# Nanobody mutations against a DUF971 domain-containing protein

The target was a DUF971 domain-containing protein from Chloroflexota.

Target sequence: MTTDQKQTPLDIAIDLKQSEVRIKWQDGHTSVYALDFLRKNCPCALCEEERKKAEATPMYVMSPDLANALGELDPSRPAEKVGQYALQFFWTDGHRSGIYTYAYLRQLG

Starting nanobody, numbered sequentially along the chain: QVQLQESGGGLVQPGGSLRLSCAASGSVSGIIETGWYRQPPGKQREWVATILLDGRINYADSVKGRFAISRDNAKNTVYLQMNDLKPEDTAVYYCNAKTEYSSSWGQGTQVTVSS

Predicted structure:
Amino acid sequence: MTTDQKQTPLDIAIDLKQSEVRIKWQDGHTSVYALDFLRKNCPCALCEEERKKAEATPMYVMSPDLANALGELDPSRPAEKVGQYALQFFWTDGHRSGIYTYAYLRQLG
Amino acid sequence: QVQLQESGGGLVQPGGSLRLSCAASGSVSGIIETGWYRQPPGKQREWVATILLDGRINYADSVKGRFAISRDNAKNTVYLQMNDLKPEDTAVYYCNAKTEYSSSWGQGTQVTVSS
Repeated sequence: MTTDQKQTPLDIAIDLKQSEVRIKWQDGHTSVYALDFLRKNCPCALCEEERKKAEATPMYVMSPDLANALGELDPSRPAEKVGQYALQFFWTDGHRSGIYTYAYLRQLG
Repeated sequence: QVQLQESGGGLVQPGGSLRLSCAASGSVSGIIETGWYRQPPGKQREWVATILLDGRINYADSVKGRFAISRDNAKNTVYLQMNDLKPEDTAVYYCNAKTEYSSSWGQGTQVTVSS
């Protein structure tokens, strides 16, 4: 069940050449996400913990994997829909967890 | 709010098996992903396996073929069956459950693989 027309995608385009994802939402808004931005904002538990530590602790040094993430997707299988509620992206840096719900994606932009 | 309780850790010899449990309580209907993570001595916490709301399962390469994640929705419990255990599997194992906006961690359960 869709919770809100603001979080219901009508069209999802992955542009590997421009390194971006575009989503047109049912409420008429269009979101454009750079791939490196999406990678650095991966919602998986480990990435979320890294960001929380960096926010909470001024001297915290973020892990090299997250700090230097380039946001490159597997060109043969860049992403898949997860049910009716999310996308999974397949990053070439070996990071394969992280489920981007449409609610989260709308929150991001 | 989701609360998680891991159990099933212990000391086992190489080649042995253990089954970990992660029982969830609280606002469990909002969970969209449950996963197992581990922290080996002196190392960063690392991902092990995930089961998604739609039933999709993913494993880290280091455990694929040896570990199996499963879920019992009636008991709000996720399991990690660990077979053919190796000394490098020694770690504190943590369960994590995610909702749309947040996640919760369990307290962890120690798994030690040693002769």

All structures and binding outcomes described here were computed, and none was measured.

## CDR1, CDR2 and the CDR3 contacts with the target helix

The first candidate carried I32→S in CDR1 and N58→Y in CDR2. In the starting design, which served as the reference, I32 grazed target Y85 and T101, and N58 grazed target Q88. Predicted binding worsened sharply. The candidate could not be placed reliably on the target, and the contacts did not reveal which mutation was responsible.

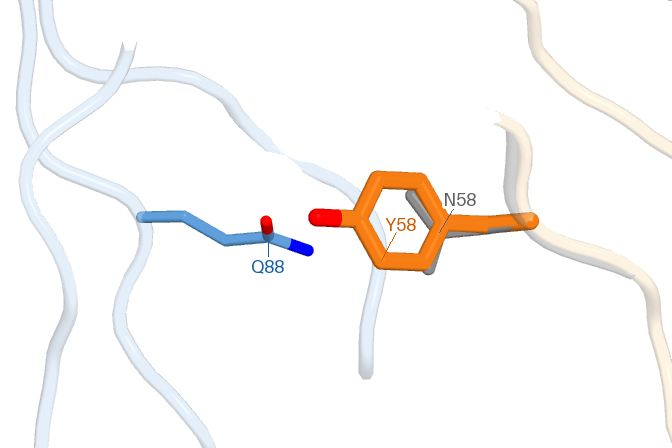
N58→Y is overlaid on the reference pose near target Q88, with the old side chain in gray, the new one in orange and the target in blue. Only one of the repeated predictions is pictured each time, with dashes for its possible hydrogen bonds; only those that persist from model to model count as bonds in the text.

S103→V replaced a CDR3 serine that hydrogen-bonded to E48 in a target helix. The change badly hurt predicted binding, leaving no dependable model of the complex. Valine has no hydroxyl to offer E48 and branches close to the backbone, so it may have fitted poorly there, although the cause remained uncertain.

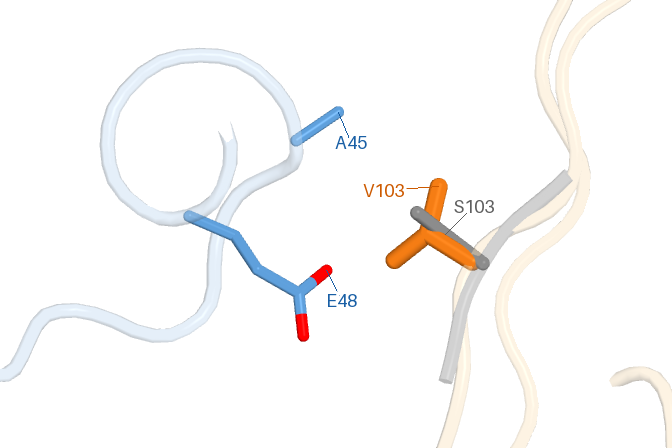
S103→V is overlaid on the reference pose beside target A45 and E48.

The next candidate combined L53→M in CDR2 with N96→L in CDR3. L53 had rested against target Y85, and N96 against target A45. In this variant, the modelled interaction with the target was preserved. Both new side chains kept the same partners, although framework Y37 lost its contact with target A45. These nonpolar contacts apparently tolerated some change in shape, but the reference was retained.

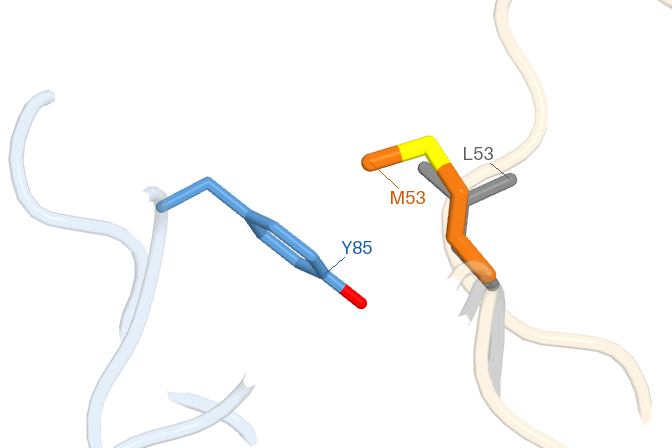
L53→M is shown against target Y85.

L52→D and S103→E introduced acidic residues where CDR2 leucine had nestled against target V82 and I99 and CDR3 serine had bonded to target E48. Compared with the reference, this candidate's predicted binding was judged far worse. Its position on the target was unresolved. Aspartate would put a charge on a hydrophobic patch and glutamate could repel E48, so either might have contributed.

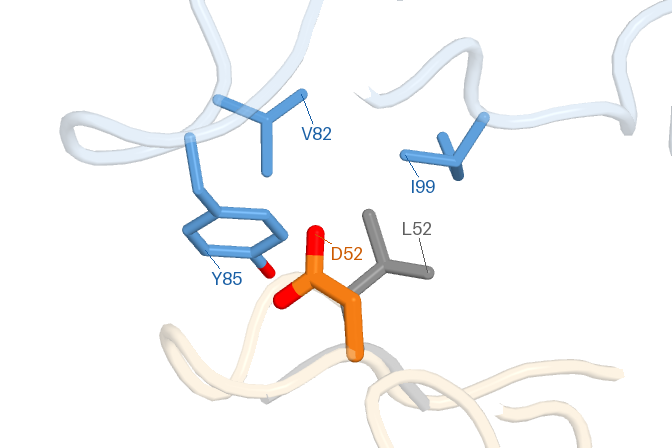
L52→D is overlaid on the reference pose among target V82, Y85 and I99.

L52→R changed only the leucine lying against target V82 and I99. In the predictions, it appeared to compromise binding severely, and no reliable complex emerged. Since charges of both signs had now fared badly at position 52, this patch probably favored an uncharged, hydrophobic side chain.

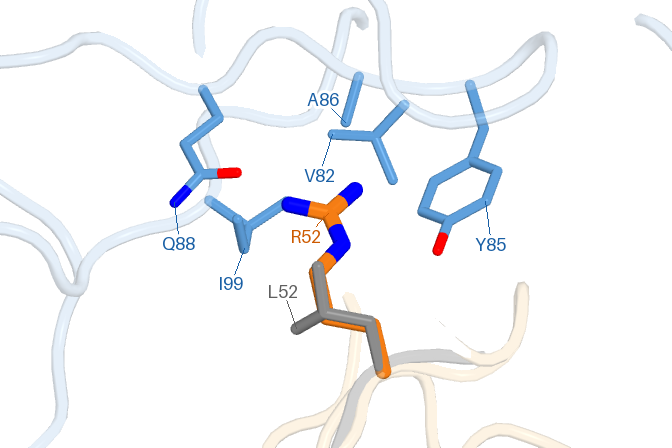
L52→R is overlaid on the reference pose with target V82, Y85, A86, Q88 and I99.

S103→R put a long, basic side chain in place of the serine bonded to target E48. Predicted binding fell steeply, with no settled binding arrangement. Arginine could in principle have paired with E48, so a complementary charge was evidently not sufficient at this position.

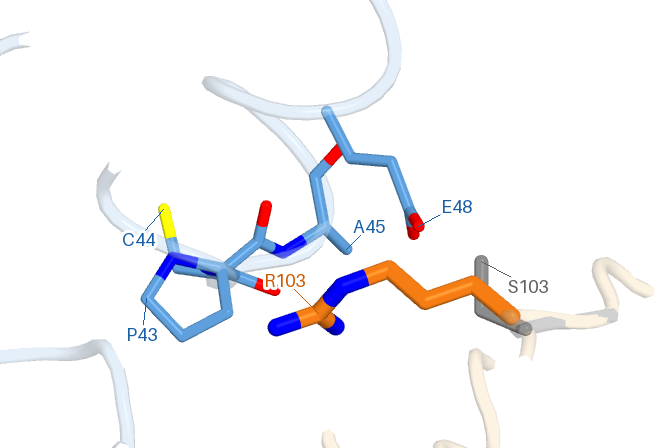
S103→R is overlaid on the reference pose beside target P43, C44, A45 and E48.

Another candidate paired Y59→W in CDR2 with K98→M in CDR3. The backbone of Y59 had hydrogen-bonded to target R96, while K98 had bonded to the backbone of target P43 and formed a salt bridge with target E48. The double change was neutral for predicted binding and was not adopted. W59 kept the backbone bond, which needs no particular side chain. M98 lay against target C44 and A45, and binder S103 lost its bond to E48. The new nonpolar contacts may have offset the polar losses, and the serine's bond did not seem indispensable.

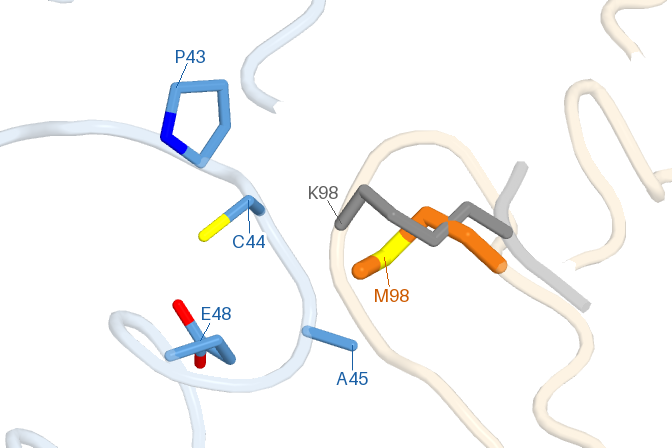
K98→M is shown with target P43, C44, A45 and E48.

## CDR1 and CDR2 at the target strands and loops, with neighboring CDR3 sites

E33→Q in CDR1 was combined with N58→F in CDR2. The original residues only brushed the target, E33 at I99 and N58 at Q88. In this variant, the predicted interaction was weakened, and the binding geometry was uncertain. Both candidates with an aromatic residue at position 58 had lost ground, but each also carried a CDR1 mutation, so the ring could not be singled out.

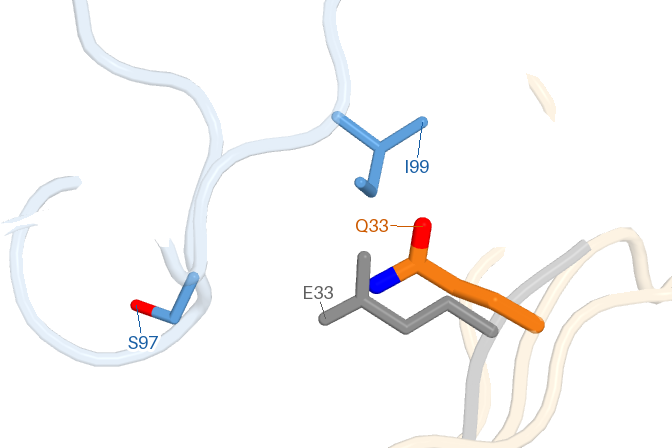
E33→Q is shown near target S97 and I99.

N58→D was tested with Y101→H in CDR3. N58 had only light contact with target Q88, and Y101 had no persistent target partner. Against the reference, the candidate's predicted binding was judged better. D58 lay alongside target R96 and formed a salt bridge with it, while H101 still made no lasting contact. The added charge pair was the likelier explanation, although this comparison did not separate the mutations. Both were carried forward in the new reference.

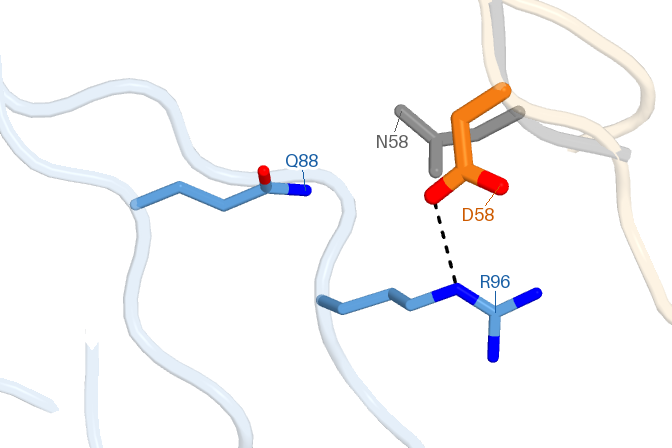
N58→D is shown with target Q88 and R96.

The following candidate carried L53→G and E100→T. In the updated reference, L53 made only marginal contact with target Y85, and CDR3 residue E100 rested on target A103. The pair appeared to compromise predicted binding. G53 formed a backbone hydrogen bond to Y85, but T100 had no consistent target contact. Binder D58 gained a hydrogen bond to target Q88 while losing its close packing with target R96. The new bonds may not have made up for the lost packing and the extra flexibility of glycine.

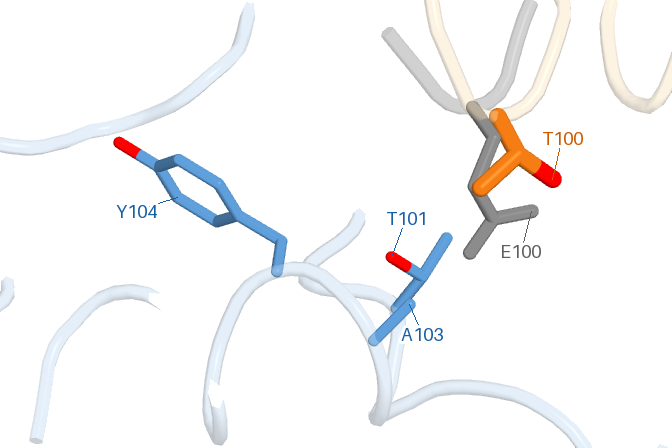
E100→T is shown near target T101, A103 and Y104.

D54→G and S103→Y removed a CDR2 aspartate hydrogen-bonded to the backbone of target G83 and the serine bonded to target E48. Predicted binding worsened greatly, and the complex could not be modelled with confidence. Glycine may have loosened CDR2, or tyrosine may have sat poorly against the helix, but the effects could not be separated.

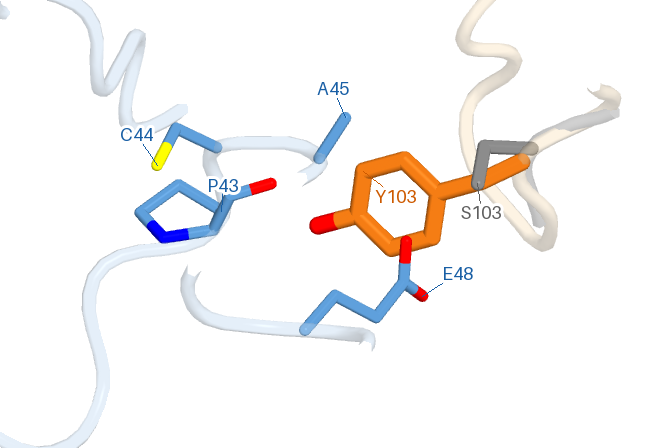
S103→Y is overlaid on the reference pose beside target P43, C44, A45 and E48.

D54→E lengthened the acidic side chain that bonded to the backbone of target G83. The change made essentially no difference to predicted binding. E54 hydrogen-bonded to target Y85 instead, which suggested that one polar partner could stand in for another here. The reference kept D54.

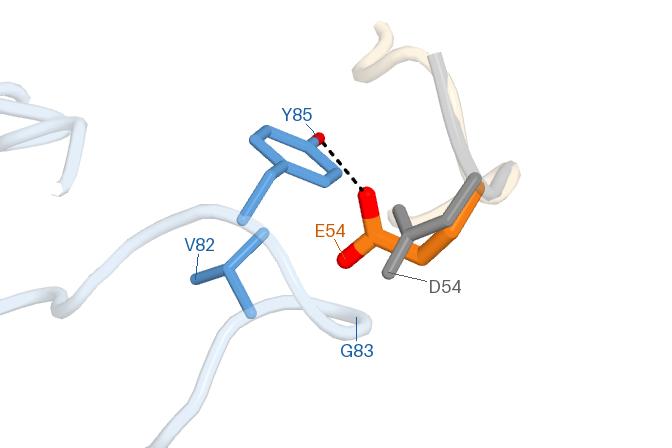
D54→E is shown with target V82, G83 and Y85.

K98→N shortened and neutralized the CDR3 lysine that engaged the target's P43 backbone and E48. In this variant, the computed interaction was greatly weakened, and no trustworthy pose was obtained. Because methionine had been tolerated alongside Y59→W, loss of charge was unlikely to be the whole reason. Asparagine was probably too short for the lysine's bonds and too polar to pack as methionine had.

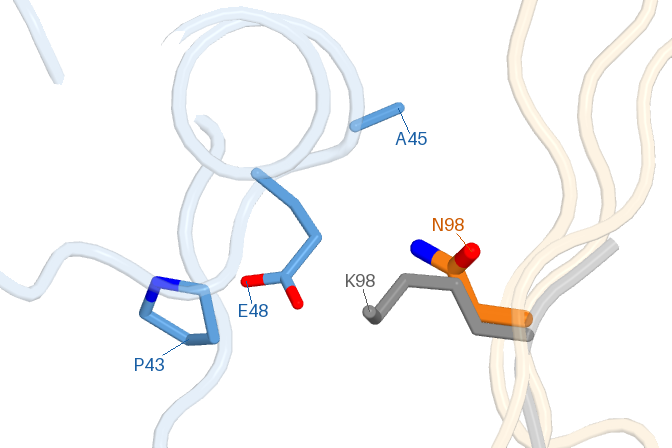
K98→N is shown near target P43, A45 and E48.

E33→R and H101→N altered a CDR1 residue that skimmed target S97 and I99 and a CDR3 residue with no stable target contact. Set against the reference, the candidate was judged far worse in predicted binding, and its placement was unreliable. Such sparse contacts did not explain the loss. Both candidates that replaced E33 had declined, though neither changed it alone.

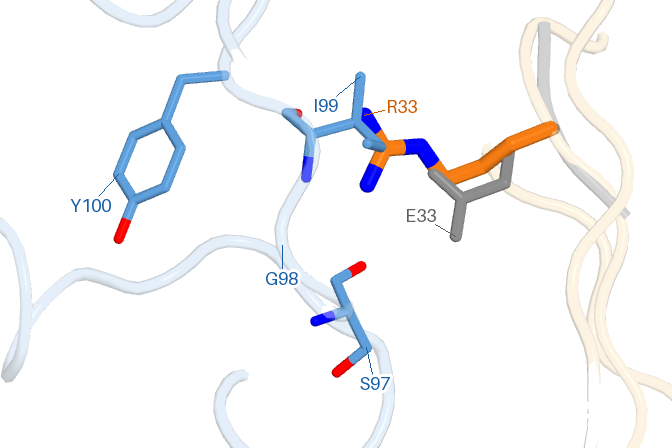
E33→R is overlaid on the reference pose with target S97, G98, I99 and Y100.

## CDR2 positions 56 and 58

R56→W replaced an arginine that formed a salt bridge with target E80, hydrogen-bonded to the backbone of target K81 and leaned on target V82. In the predictions, it appeared to boost binding greatly. W56 spread across target V82, Q88 and I99, and the neighboring binder contacts rearranged. L52 traded target V82 for Y85, and D54 moved its hydrogen bond from target G83 to Y85. D58 gained a bond to target Q88 and lost its packing against target R96, while keeping the salt bridge. Covering this largely hydrophobic patch with a broad ring was probably worth more than the arginine's polar contacts. This candidate became the reference.

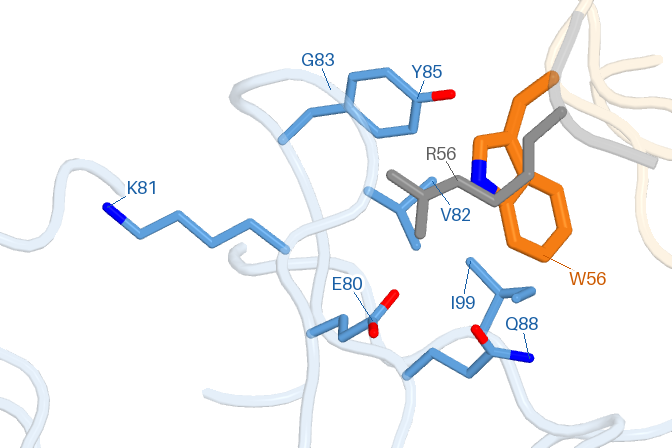
R56→W is shown with target E80, K81, V82, G83, Y85, Q88 and I99.

D58→N restored the starting residue in place of an aspartate that now hydrogen-bonded to target Q88 and paired with target R96. Predicted binding worsened sharply. N58 made only glancing contact with either residue. As the two side chains are almost the same size, this single mutation pointed to the negative charge as the important feature, and it supported crediting D58 for the earlier gain. The reference kept the aspartate.

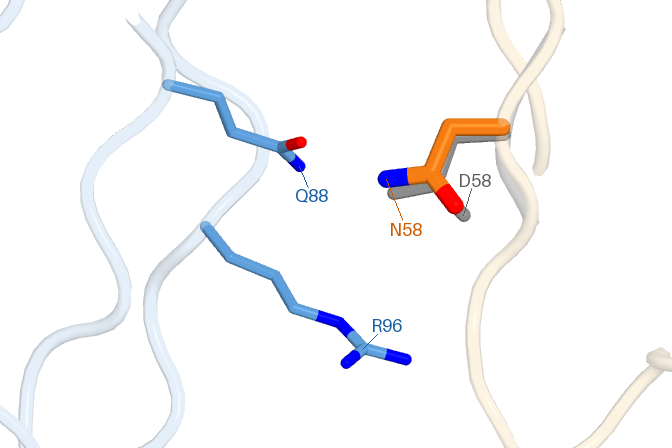
D58→N is shown with target Q88 and R96.

## CDR3 positions 96 and 103

N96→V was combined with S103→W. In the reference, N96 sat against target A45, and S103 by then had only slight contact with target E48. The paired change helped predicted binding. V96 kept the A45 contact, while W103 lay across target C44, A45 and E48 and hydrogen-bonded to the backbone of target P43, a bond that binder K98 lost. Tryptophan offers both a broad surface and a ring NH donor, a combination that may have suited this site where valine, glutamate, arginine and tyrosine apparently had not. However, neither mutation was tested alone, and the gain may have depended on V96 or on the altered CDR2. Both mutations were kept.

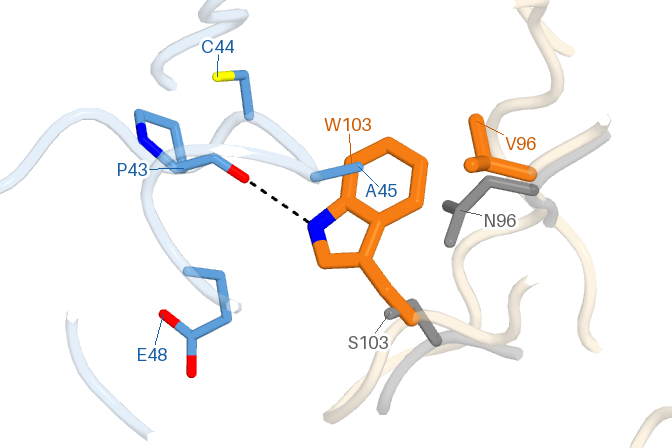
S103→W and N96→V are shown with target P43, C44, A45 and E48.

## The resulting design and the target's preferences

The best design overall carried R56→W, N58→D, N96→V, Y101→H and S103→W. Its predicted binding was far better than that of the starting nanobody, and its interface was modelled with confidence.

Final sequence: QVQLQESGGGLVQPGGSLRLSCAASGSVSGIIETGWYRQPPGKQREWVATILLDGWIDYADSVKGRFAISRDNAKNTVYLQMNDLKPEDTAVYYCVAKTEHSWSWGQGTQVTVSS

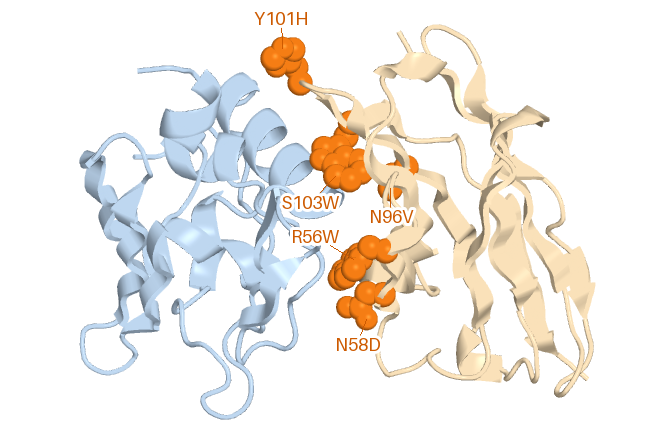
The final complex is shown with the target in pale blue, the binder in pale orange and the side chains that differ from the start as orange spheres.

On the target's V82, Y85 and I99 surface, the predictions favored hydrophobic cover from binder L52 and W56, with an acidic residue at position 54 hydrogen-bonding to Y85. Beside it, they favored aspartate at position 58, which engaged target Q88 and R96. That arginine also received a salt bridge from framework D61, a backbone bond from Y59 and packing from W47, which reached target S97 as well.

At the target helix, the favored arrangement had binder V96 on A45 and W103 across C44, A45 and E48, bonded to the P43 backbone. The unaltered framework completed it, with Y37, R45 and W105 covering target A45 and L46 between them, and R45 and W105 also reaching target E49.

The predictions disfavored a charge at binder position 52, asparagine at 58 or 98, and valine or arginine at 103. More tentatively, since the evidence came from paired mutations, they argued against glutamate or tyrosine at 103, aromatic residues at 58, glycine at 53 or 54, and changes to CDR1 residues I32 and E33.